# Side-chain swaps in a minibinder against a Roseateles aminotransferase

This site on an aminotransferase from Roseateles poses a problem of mixed chemistry. Its helices place nonpolar side chains, which favor burial, beside polar and charged ones, which are costly to strip of water. An 83-residue minibinder has to accommodate both on one face. Every structure and binding effect described here is predicted by computation, and none has been measured at the bench.

Target sequence: MNSVSTPTAAAAIIDVRQIPPSQRHGLIFQHFESLPIGAWFDLHSDHEPLPLKQQFQALWPGQFDWEVLEGGPQQWRLRIGRRPAGKSCCGCCGGAAN

Starting binder: SLFEREARAIAEEERRLIGQVPEEEQGAVTREANQKRLALAARYMKSPKTREAAKRLVKYIAETEAEAEEREERLARERAANQ

The two are predicted to dock like this:
């Protein structure tokens, strides 16, 4: 039995309408952190999630893709992908002494 | 810690300002405070020692903005129904 490729896990869709509003962003962040590099998931929402994008930019600058598949007004569909952290070896030389 | 001290200062100013405005303006005060919280979190994401605390602060921002949006939608429906 082989479970290394589970299509539903790799193509997960998070429908925020099924999640209590106060828990939505936390669950989205948890899922994103569990993604392999290069993987993605889709987000379905009933409104524009601009604050979510700002939060991704604060938490993972340059480490995510943000693609709007459908931009309202009745339904929002987004694809959020995980990218590798950018190289910072030049900027990290001084930090290693810490 | 400096992170905790800065976060507390934002919350104390927010509480003081909320007490000075009518209910209709309190959401704007919270949003302004949350912009300061987001900037604080971004600065402290760079340090491993404070990274998890910064993530929790961003989660707090999201929770409070979701609650404010629900309240504003309720108030808007009530105003429309009373028209």
């Amino acid at each position: 039995m082989n479970s290394v490729s589970t299509p539903t896990a790799a193509a997960a869709i998070i429908d925020v309408r099924q999640i209590p509003p106060s828990q939505r962003h936390g669950l989205i962040f948890q899922h994103f952190e569990s993604l392999p590099i290069g993987a993605w998931f889709d987000l379905h929402s009933d409104h524009e999630p601009l604050p979510l994008k700002q939060q991704f930019q604060a938490l993972w600058p340059g480490q995510f893709d943000w693609e709007v598949l459908e931009g309202g007004p009745q339904q929002w569909r987004l694809r959020i992908g995980r990218r590798p952290a950018g190289k910072s070896c030049c900027g990290c030389c001084g930090g290693a002494a810490n | 810690s400096l992170f905790e001290r800065e976060a507390r200062a934002i919350a104390e100013e927010e509480r003081r300002l909320i007490g000075q405005v009518p209910e209709e303006e309190q959401g704007a005060v919270t949003r302004e405070a949350n912009q300061k919280r987001l900037a604080l979190a971004a600065r402290y994401m760079k340090s491993p020692k404070t990274r998890e605390a910064a993530k929790r602060l961003v989660k707090y921002i999201a929770e409070t903005e979701a609650e404010a949006e629900e309240r504003e939608e309720r108030l808007a429906r009530e105003r429309a129904a009373n028209q």

The starting binder uses two helices. On helix 2, L38 rests against target Q54, Q55 and A58, A42 against target A58, and M45 against target L59. On helix 3, K55 forms a salt bridge with target E33 and leans on target L59, while V58 sits among target F29, Q55 and L59. Further along, binder A62 meets target H25, and binder A66 and E70 meet target P21.

All swaps are in the binder. Each variant is made from the running best and compared with it, beginning with the starting design.

## Variant 1

Swapping V to I at position 58 and E to D at position 63 gives a variant that underperforms in silico. Binder V58 normally nestles against target F29, Q55 and L59, whereas binder E63 only grazes target S22. The variant has no reliable bound model, so its contacts are unknown. Isoleucine's extra carbon may crowd a snug space, but the effects of the two swaps cannot be separated. Neither is kept.

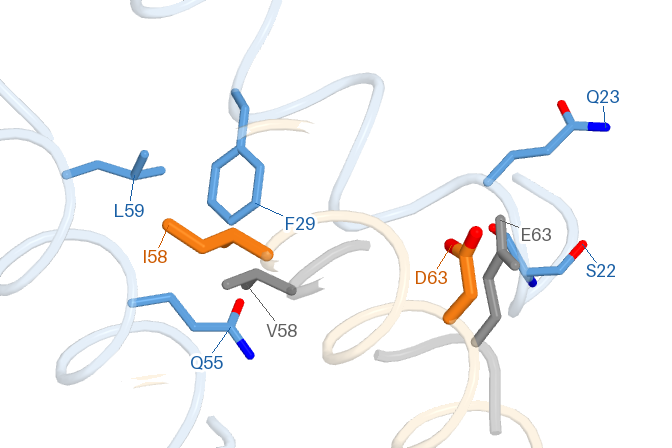
V to I at position 58 and E to D at position 63, with old side chains in gray, new ones in orange, and target S22, Q23, F29, Q55 and L59 in blue. These views use one predicted model apiece and draw its polar contacts as dashes; the description keeps to bonds found in a majority of the models.

## Variant 2

E to D at position 65 performs about as well as the running best. This helix 3 glutamate brushes target P51, and the shorter aspartate keeps the charge without holding any contact. That light touch apparently contributes little, and the starting design stays.

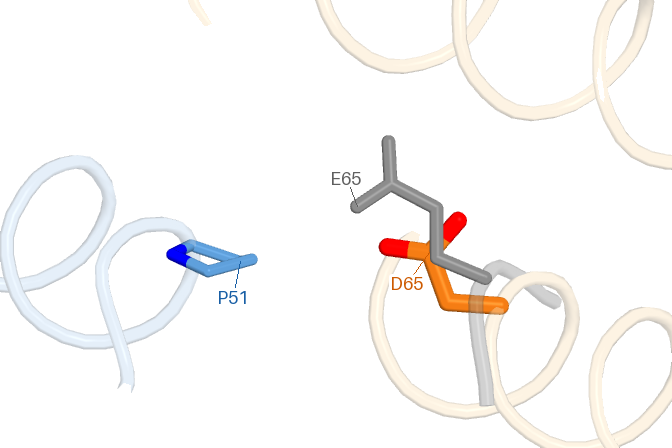
E to D at position 65, beside target P51.

## Variant 3

With K to R at position 55 and E to F at position 63, the binder underperforms in silico. The first swap changes the group that pairs with target E33, and the second puts a large aromatic ring at the rim near target S22. The complex cannot be modelled with confidence, and either swap could be responsible. Both are dropped.

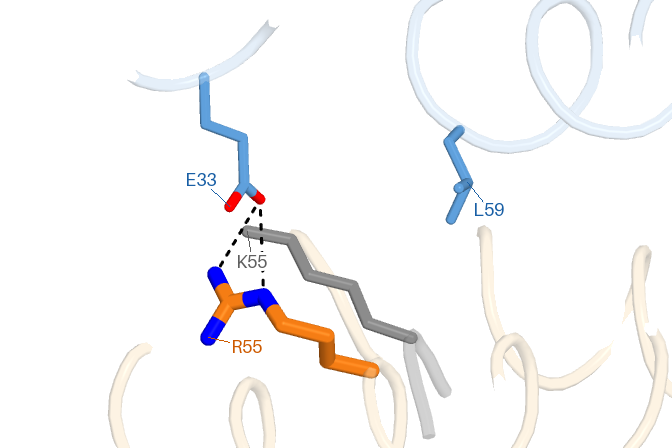
K to R at position 55, with target E33 and L59.

## Variant 4

A to L at position 81 makes no appreciable difference in silico. The position lies at the far end of helix 3, where neither residue keeps contact with the target, so the added nonpolar surface presumably has nothing to cover. Alanine stays.

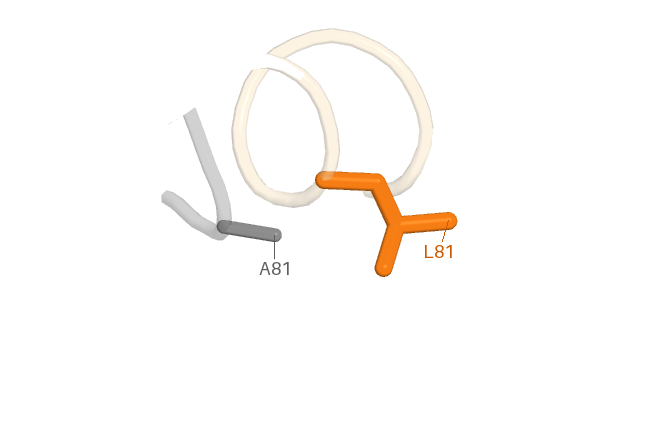
A to L at position 81, with the old binder laid onto the new pose and no target residue close enough to draw.

## Variant 5

K to Y at position 59 outperforms the running best by a wide margin in silico. Lysine has no lasting target contact from this spot on helix 3, but tyrosine lies against target G26 and F29. Glycine has no side chain and leaves an opening on a helix surface, here next to an aromatic ring. Tyrosine probably fills that space and buries nonpolar surface. This variant becomes the running best.

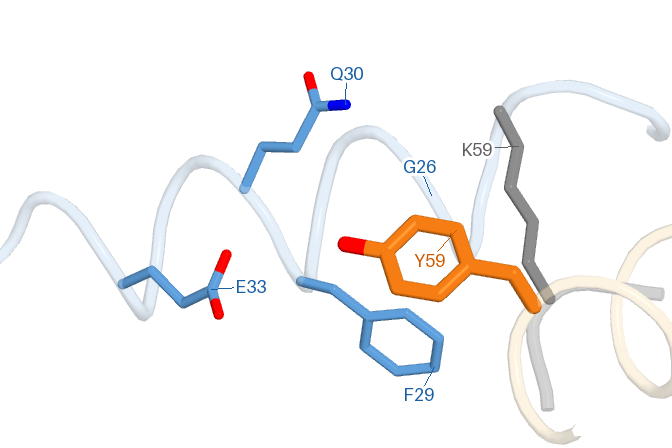
K to Y at position 59, with target G26, F29, Q30 and E33.

## Variant 6

Changing Y to E at position 59 makes the design underperform heavily in silico. Glutamate still reaches target F29 but leaves target G26, and binder K55 loses its contact with target L59. The likely cost is the missing ring, perhaps compounded by a negative charge near target E33. Tyrosine is retained.

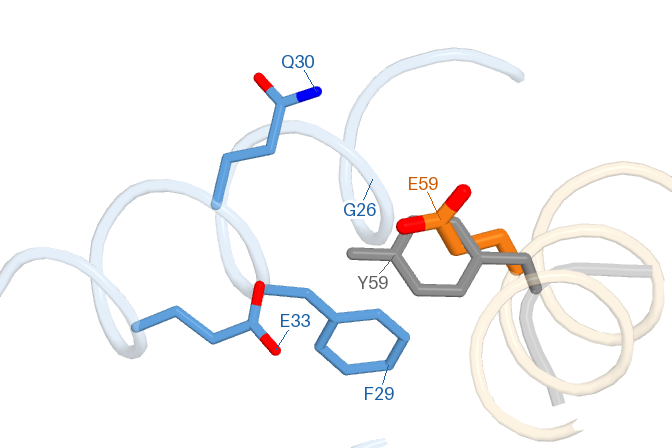
Y to E at position 59, with target G26, F29, Q30 and E33.

## Variant 7

V to E at position 58 falls far short of the running best in silico. Valine occupies the middle of the interface, against target F29, Q55 and L59, and no trustworthy placement emerges for the glutamate variant. A carboxylate between phenylalanine and leucine would shed water without gaining a countercharge, which plausibly explains the result. Valine stays.

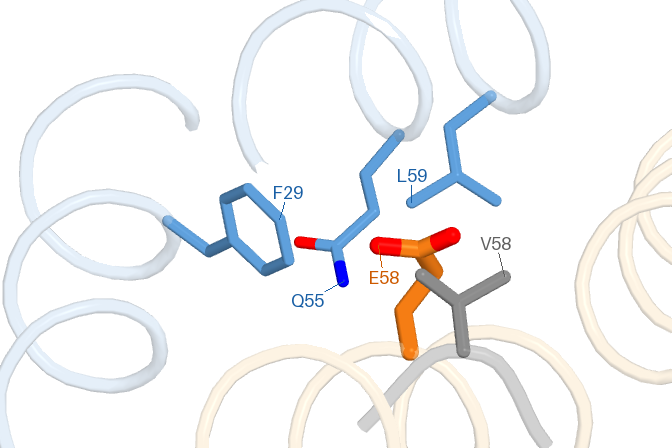
V to E at position 58, among target F29, Q55 and L59.

## Variant 8

The variant with K to H at position 55 underperforms severely in silico. Lysine does two jobs, pairing its charged tip with target E33 and laying its carbon chain on target L59. Histidine is shorter and mostly uncharged at neutral pH, so it probably cannot do both, although the bound model is too uncertain to show this. The swap is discarded.

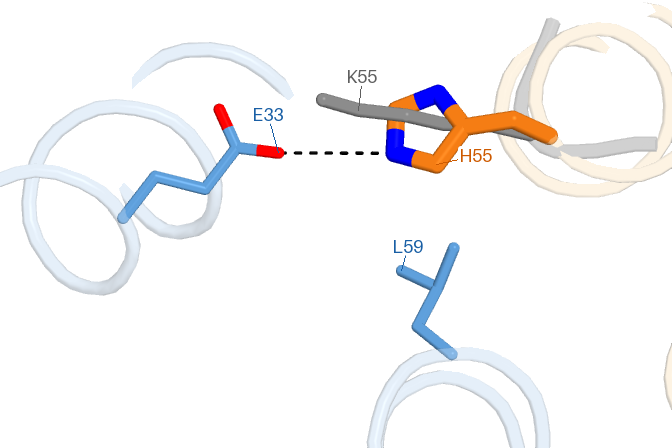
K to H at position 55, with target E33 and L59.

## Variant 9

E to R at position 63 outperforms the running best in silico. In this background, neither residue holds a contact with the target, so direct contacts do not explain the gain. Reversing the charge might improve longer-range electrostatics or interactions within the glutamate-rich helix 3. Binder R63 is carried forward with Y59.

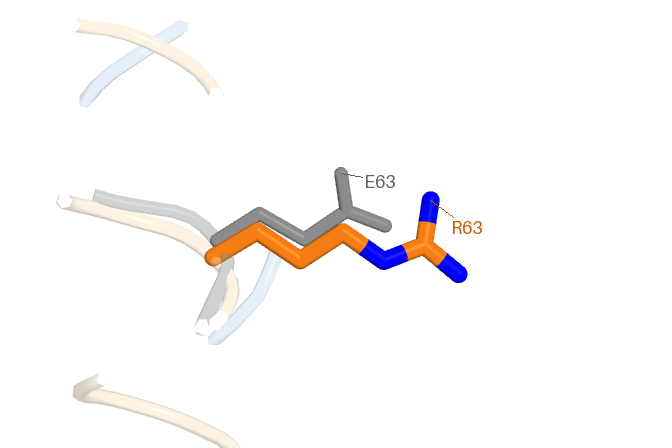
E to R at position 63, with no target residue near enough to show.

## Variant 10

Together, K to Q at position 55 and I to Q at position 61 underperform by a large margin in silico. The glutamine at binder position 55 still touches target L59, but the salt bridge to target E33 is gone. Binder Q61 gains a hydrogen bond to target Q55, which isoleucine only skimmed.

Elsewhere, binder L38 and A42 lose target A58, and binder V58 loses target F29. The new hydrogen bond seems unable to offset these losses, though neither swap is tested alone. Both are left behind.

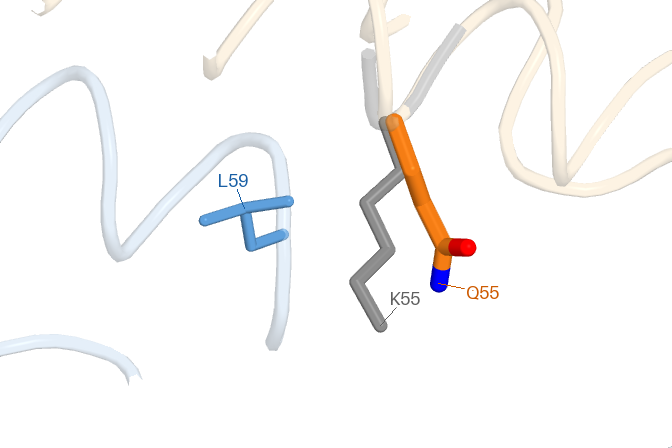
K to Q at position 55, beside target L59, with the old binder laid onto the new pose.

## Variant 11

A to T at position 62 strongly underperforms in silico. Alanine sits against target H25, and threonine touches both target H25 and F29, so the contacts alone do not account for the drop. Threonine's branched, polar side chain may fit poorly where the helices approach closely, and it is also less favorable in a helix. Alanine is kept.

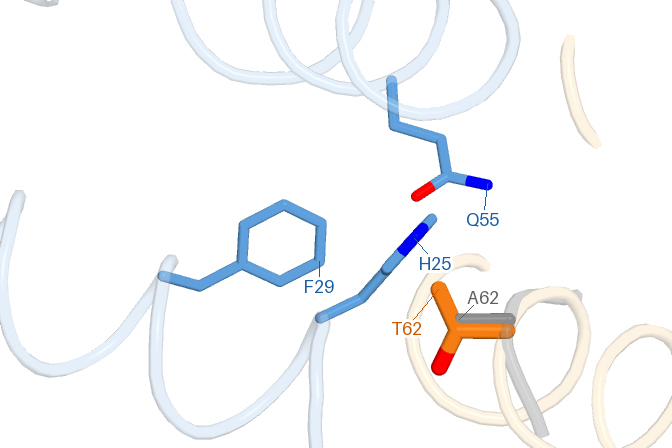
A to T at position 62, with target H25, F29 and Q55.

## Variant 12

Combining A to R at position 42 with A to R at position 62 leaves the variant far behind the running best in silico. These alanines face target A58 and H25, respectively, and with arginines there the binder has no dependable predicted placement. Long, charged side chains probably overfill one or both spaces, though the blame cannot be divided. Neither swap survives.

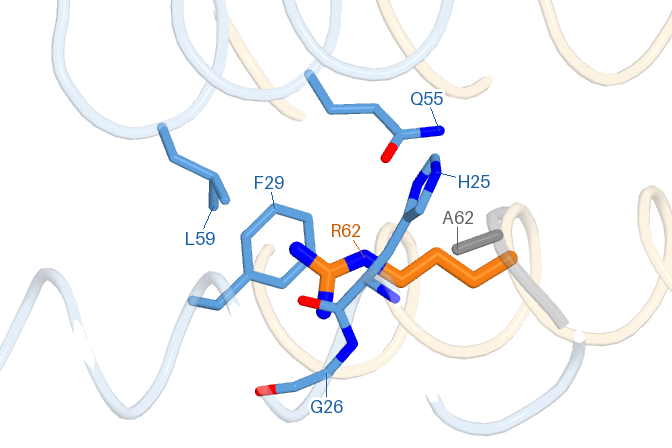
A to R at position 62, with the variant laid onto the earlier design's pose near target H25, G26, F29, Q55 and L59.

## Variant 13

With R to H at position 51 and E to D at position 65, the design outperforms the running best in silico. Binder position 51 has no persistent target contact before or after. Binder E65 lightly touches target P51 and Q55, and D65 retains only the touch on target Q55, so the contacts offer no clear explanation.

The swap at position 65 is neutral alone in variant 2, which hints at a role for histidine, but that comparison uses a different background. Both swaps join the running best.

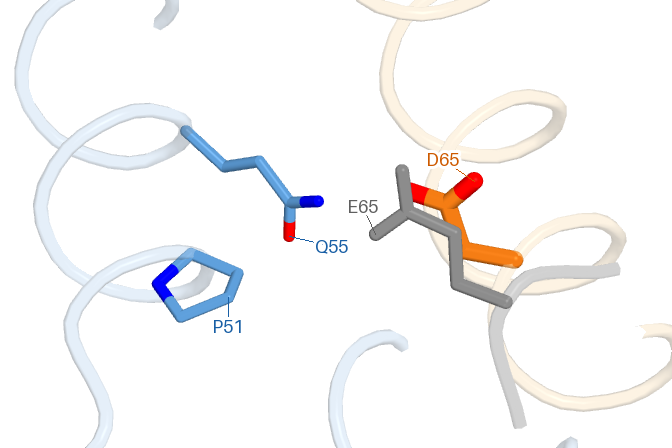
E to D at position 65, with target P51 and Q55.

## Variant 14

Y to R at position 59 underperforms sharply in silico. Arginine keeps contact with target F29 and adds a salt bridge to target E33, but it no longer covers target G26, and binder A42 loses target A58. Since lysine, glutamate and arginine all fare much worse than tyrosine, this position appears to reward a flat ring over a flexible chain of either charge. Tyrosine stays.

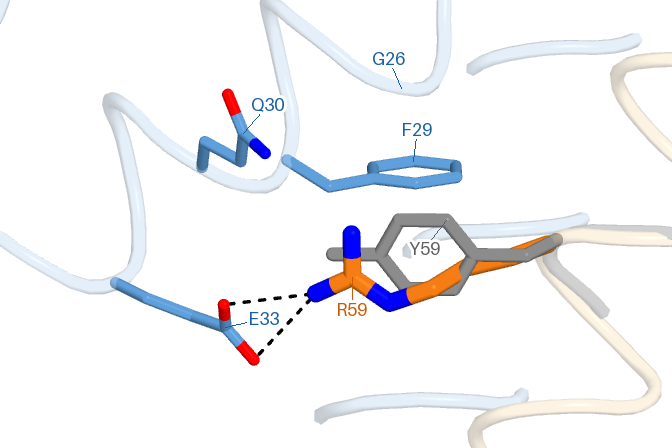
Y to R at position 59, with target G26, F29, Q30 and E33.

## Variant 15

Swapping A to K at position 76 leaves the computed performance essentially unchanged. This part of helix 3 lies beyond the interface, and neither side chain engages the target. The added charge probably just faces water. It is not carried forward.

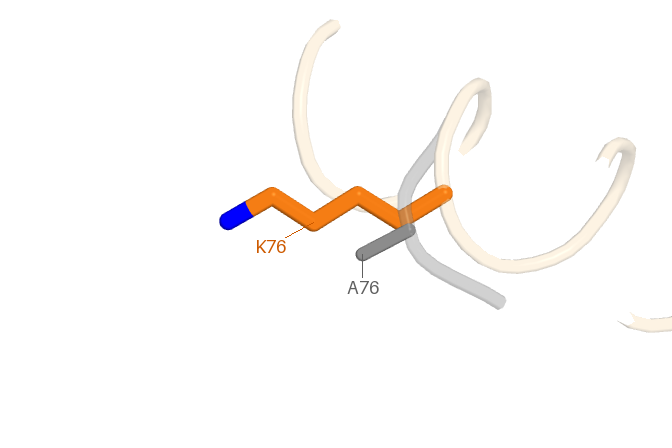
A to K at position 76, with no target residue within drawing range.

## Variant 16

On its own, K to R at position 55 roughly matches the running best in silico. Arginine preserves the salt bridge to target E33 and the contact with target L59. Binder Y59 also gains a hydrogen bond to target E33, with no evident benefit.

Either long, positive side chain seems to serve. That casts suspicion on the phenylalanine in variant 3, although the background has since changed. The running best keeps lysine.

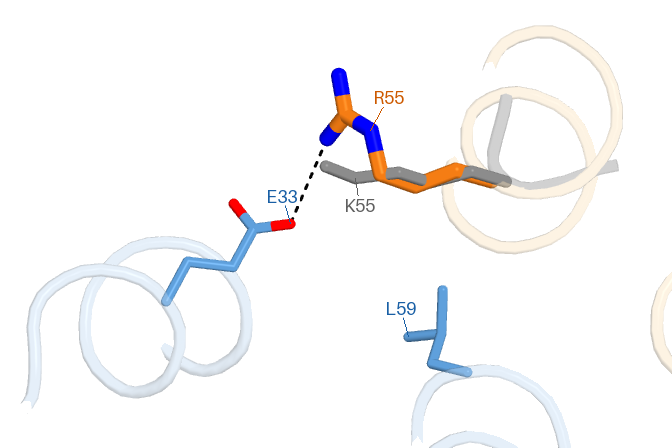
K to R at position 55, with target E33 and L59.

## Variant 17

M to A at position 45 underperforms in silico. Both residues touch target L59 from helix 2, but a methyl group offers much less surface than methionine's long, flexible side chain. Thinner coverage of that leucine is the likely cost, and methionine is retained.

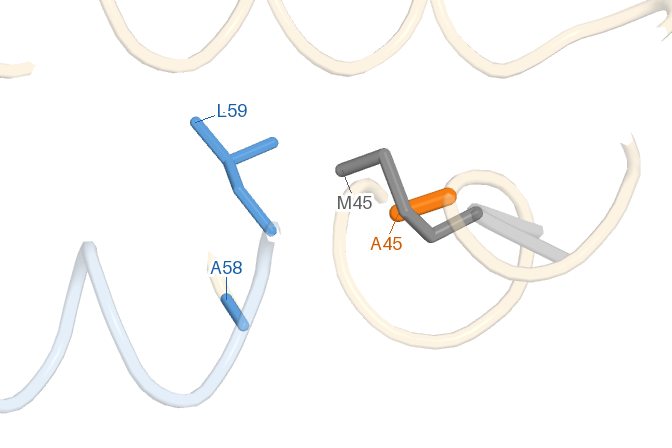
M to A at position 45, with target A58 and L59.

## The overall best design

The best design is variant 13, which far outperforms the start in silico. It carries R to H at position 51, K to Y at position 59, E to R at position 63 and E to D at position 65.

Final sequence: SLFEREARAIAEEERRLIGQVPEEEQGAVTREANQKRLALAARYMKSPKTHEAAKRLVYYIARTDAEAEEREERLARERAANQ

Its interface is predicted with confidence and retains the main starting contacts. In addition, binder Y59 covers target G26 and F29, binder A62 reaches target F29, and binder A66 reaches target S22.

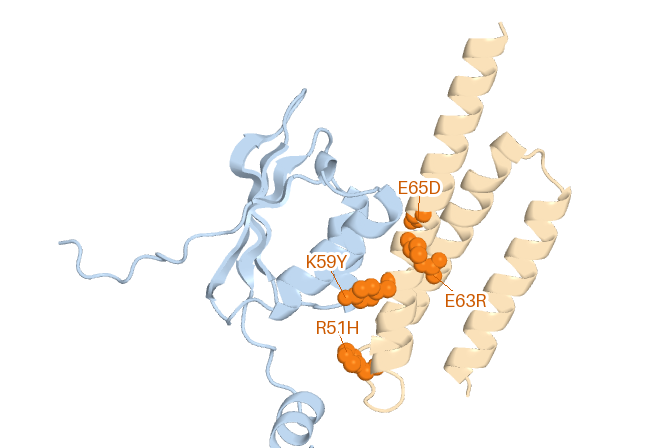
The whole final complex, with the target in pale blue, the binder in pale orange, and side chains that differ from the start as orange spheres.

## What this target wants from a binder

The predictions favor close nonpolar coverage of target G26, F29 and L59, with a salt bridge alongside. On the binder, that means an aromatic ring such as tyrosine at position 59, a compact hydrophobe such as valine at 58, and a longer one such as methionine at 45. Position 55 does best with lysine or arginine, which can lie along target L59 and pair with target E33.

Alanine is favored at binder position 62, facing target H25 and F29. Binder L38, A42, A66 and E70 complete the modelled interface, though none is varied alone. At the periphery, the predictions prefer binder R63 and the pairing of H51 with D65, for reasons the contacts leave open, while the swaps at 76 and 81 matter little.

For predicted binding, avoid a negative charge at binder position 58, a charged chain in place of the ring at 59, extra bulk at 62, a trimmed side chain at 45, and loss of the positive charge at 55. An added hydrogen bond or salt bridge is not favored when it comes with the loss of existing packing.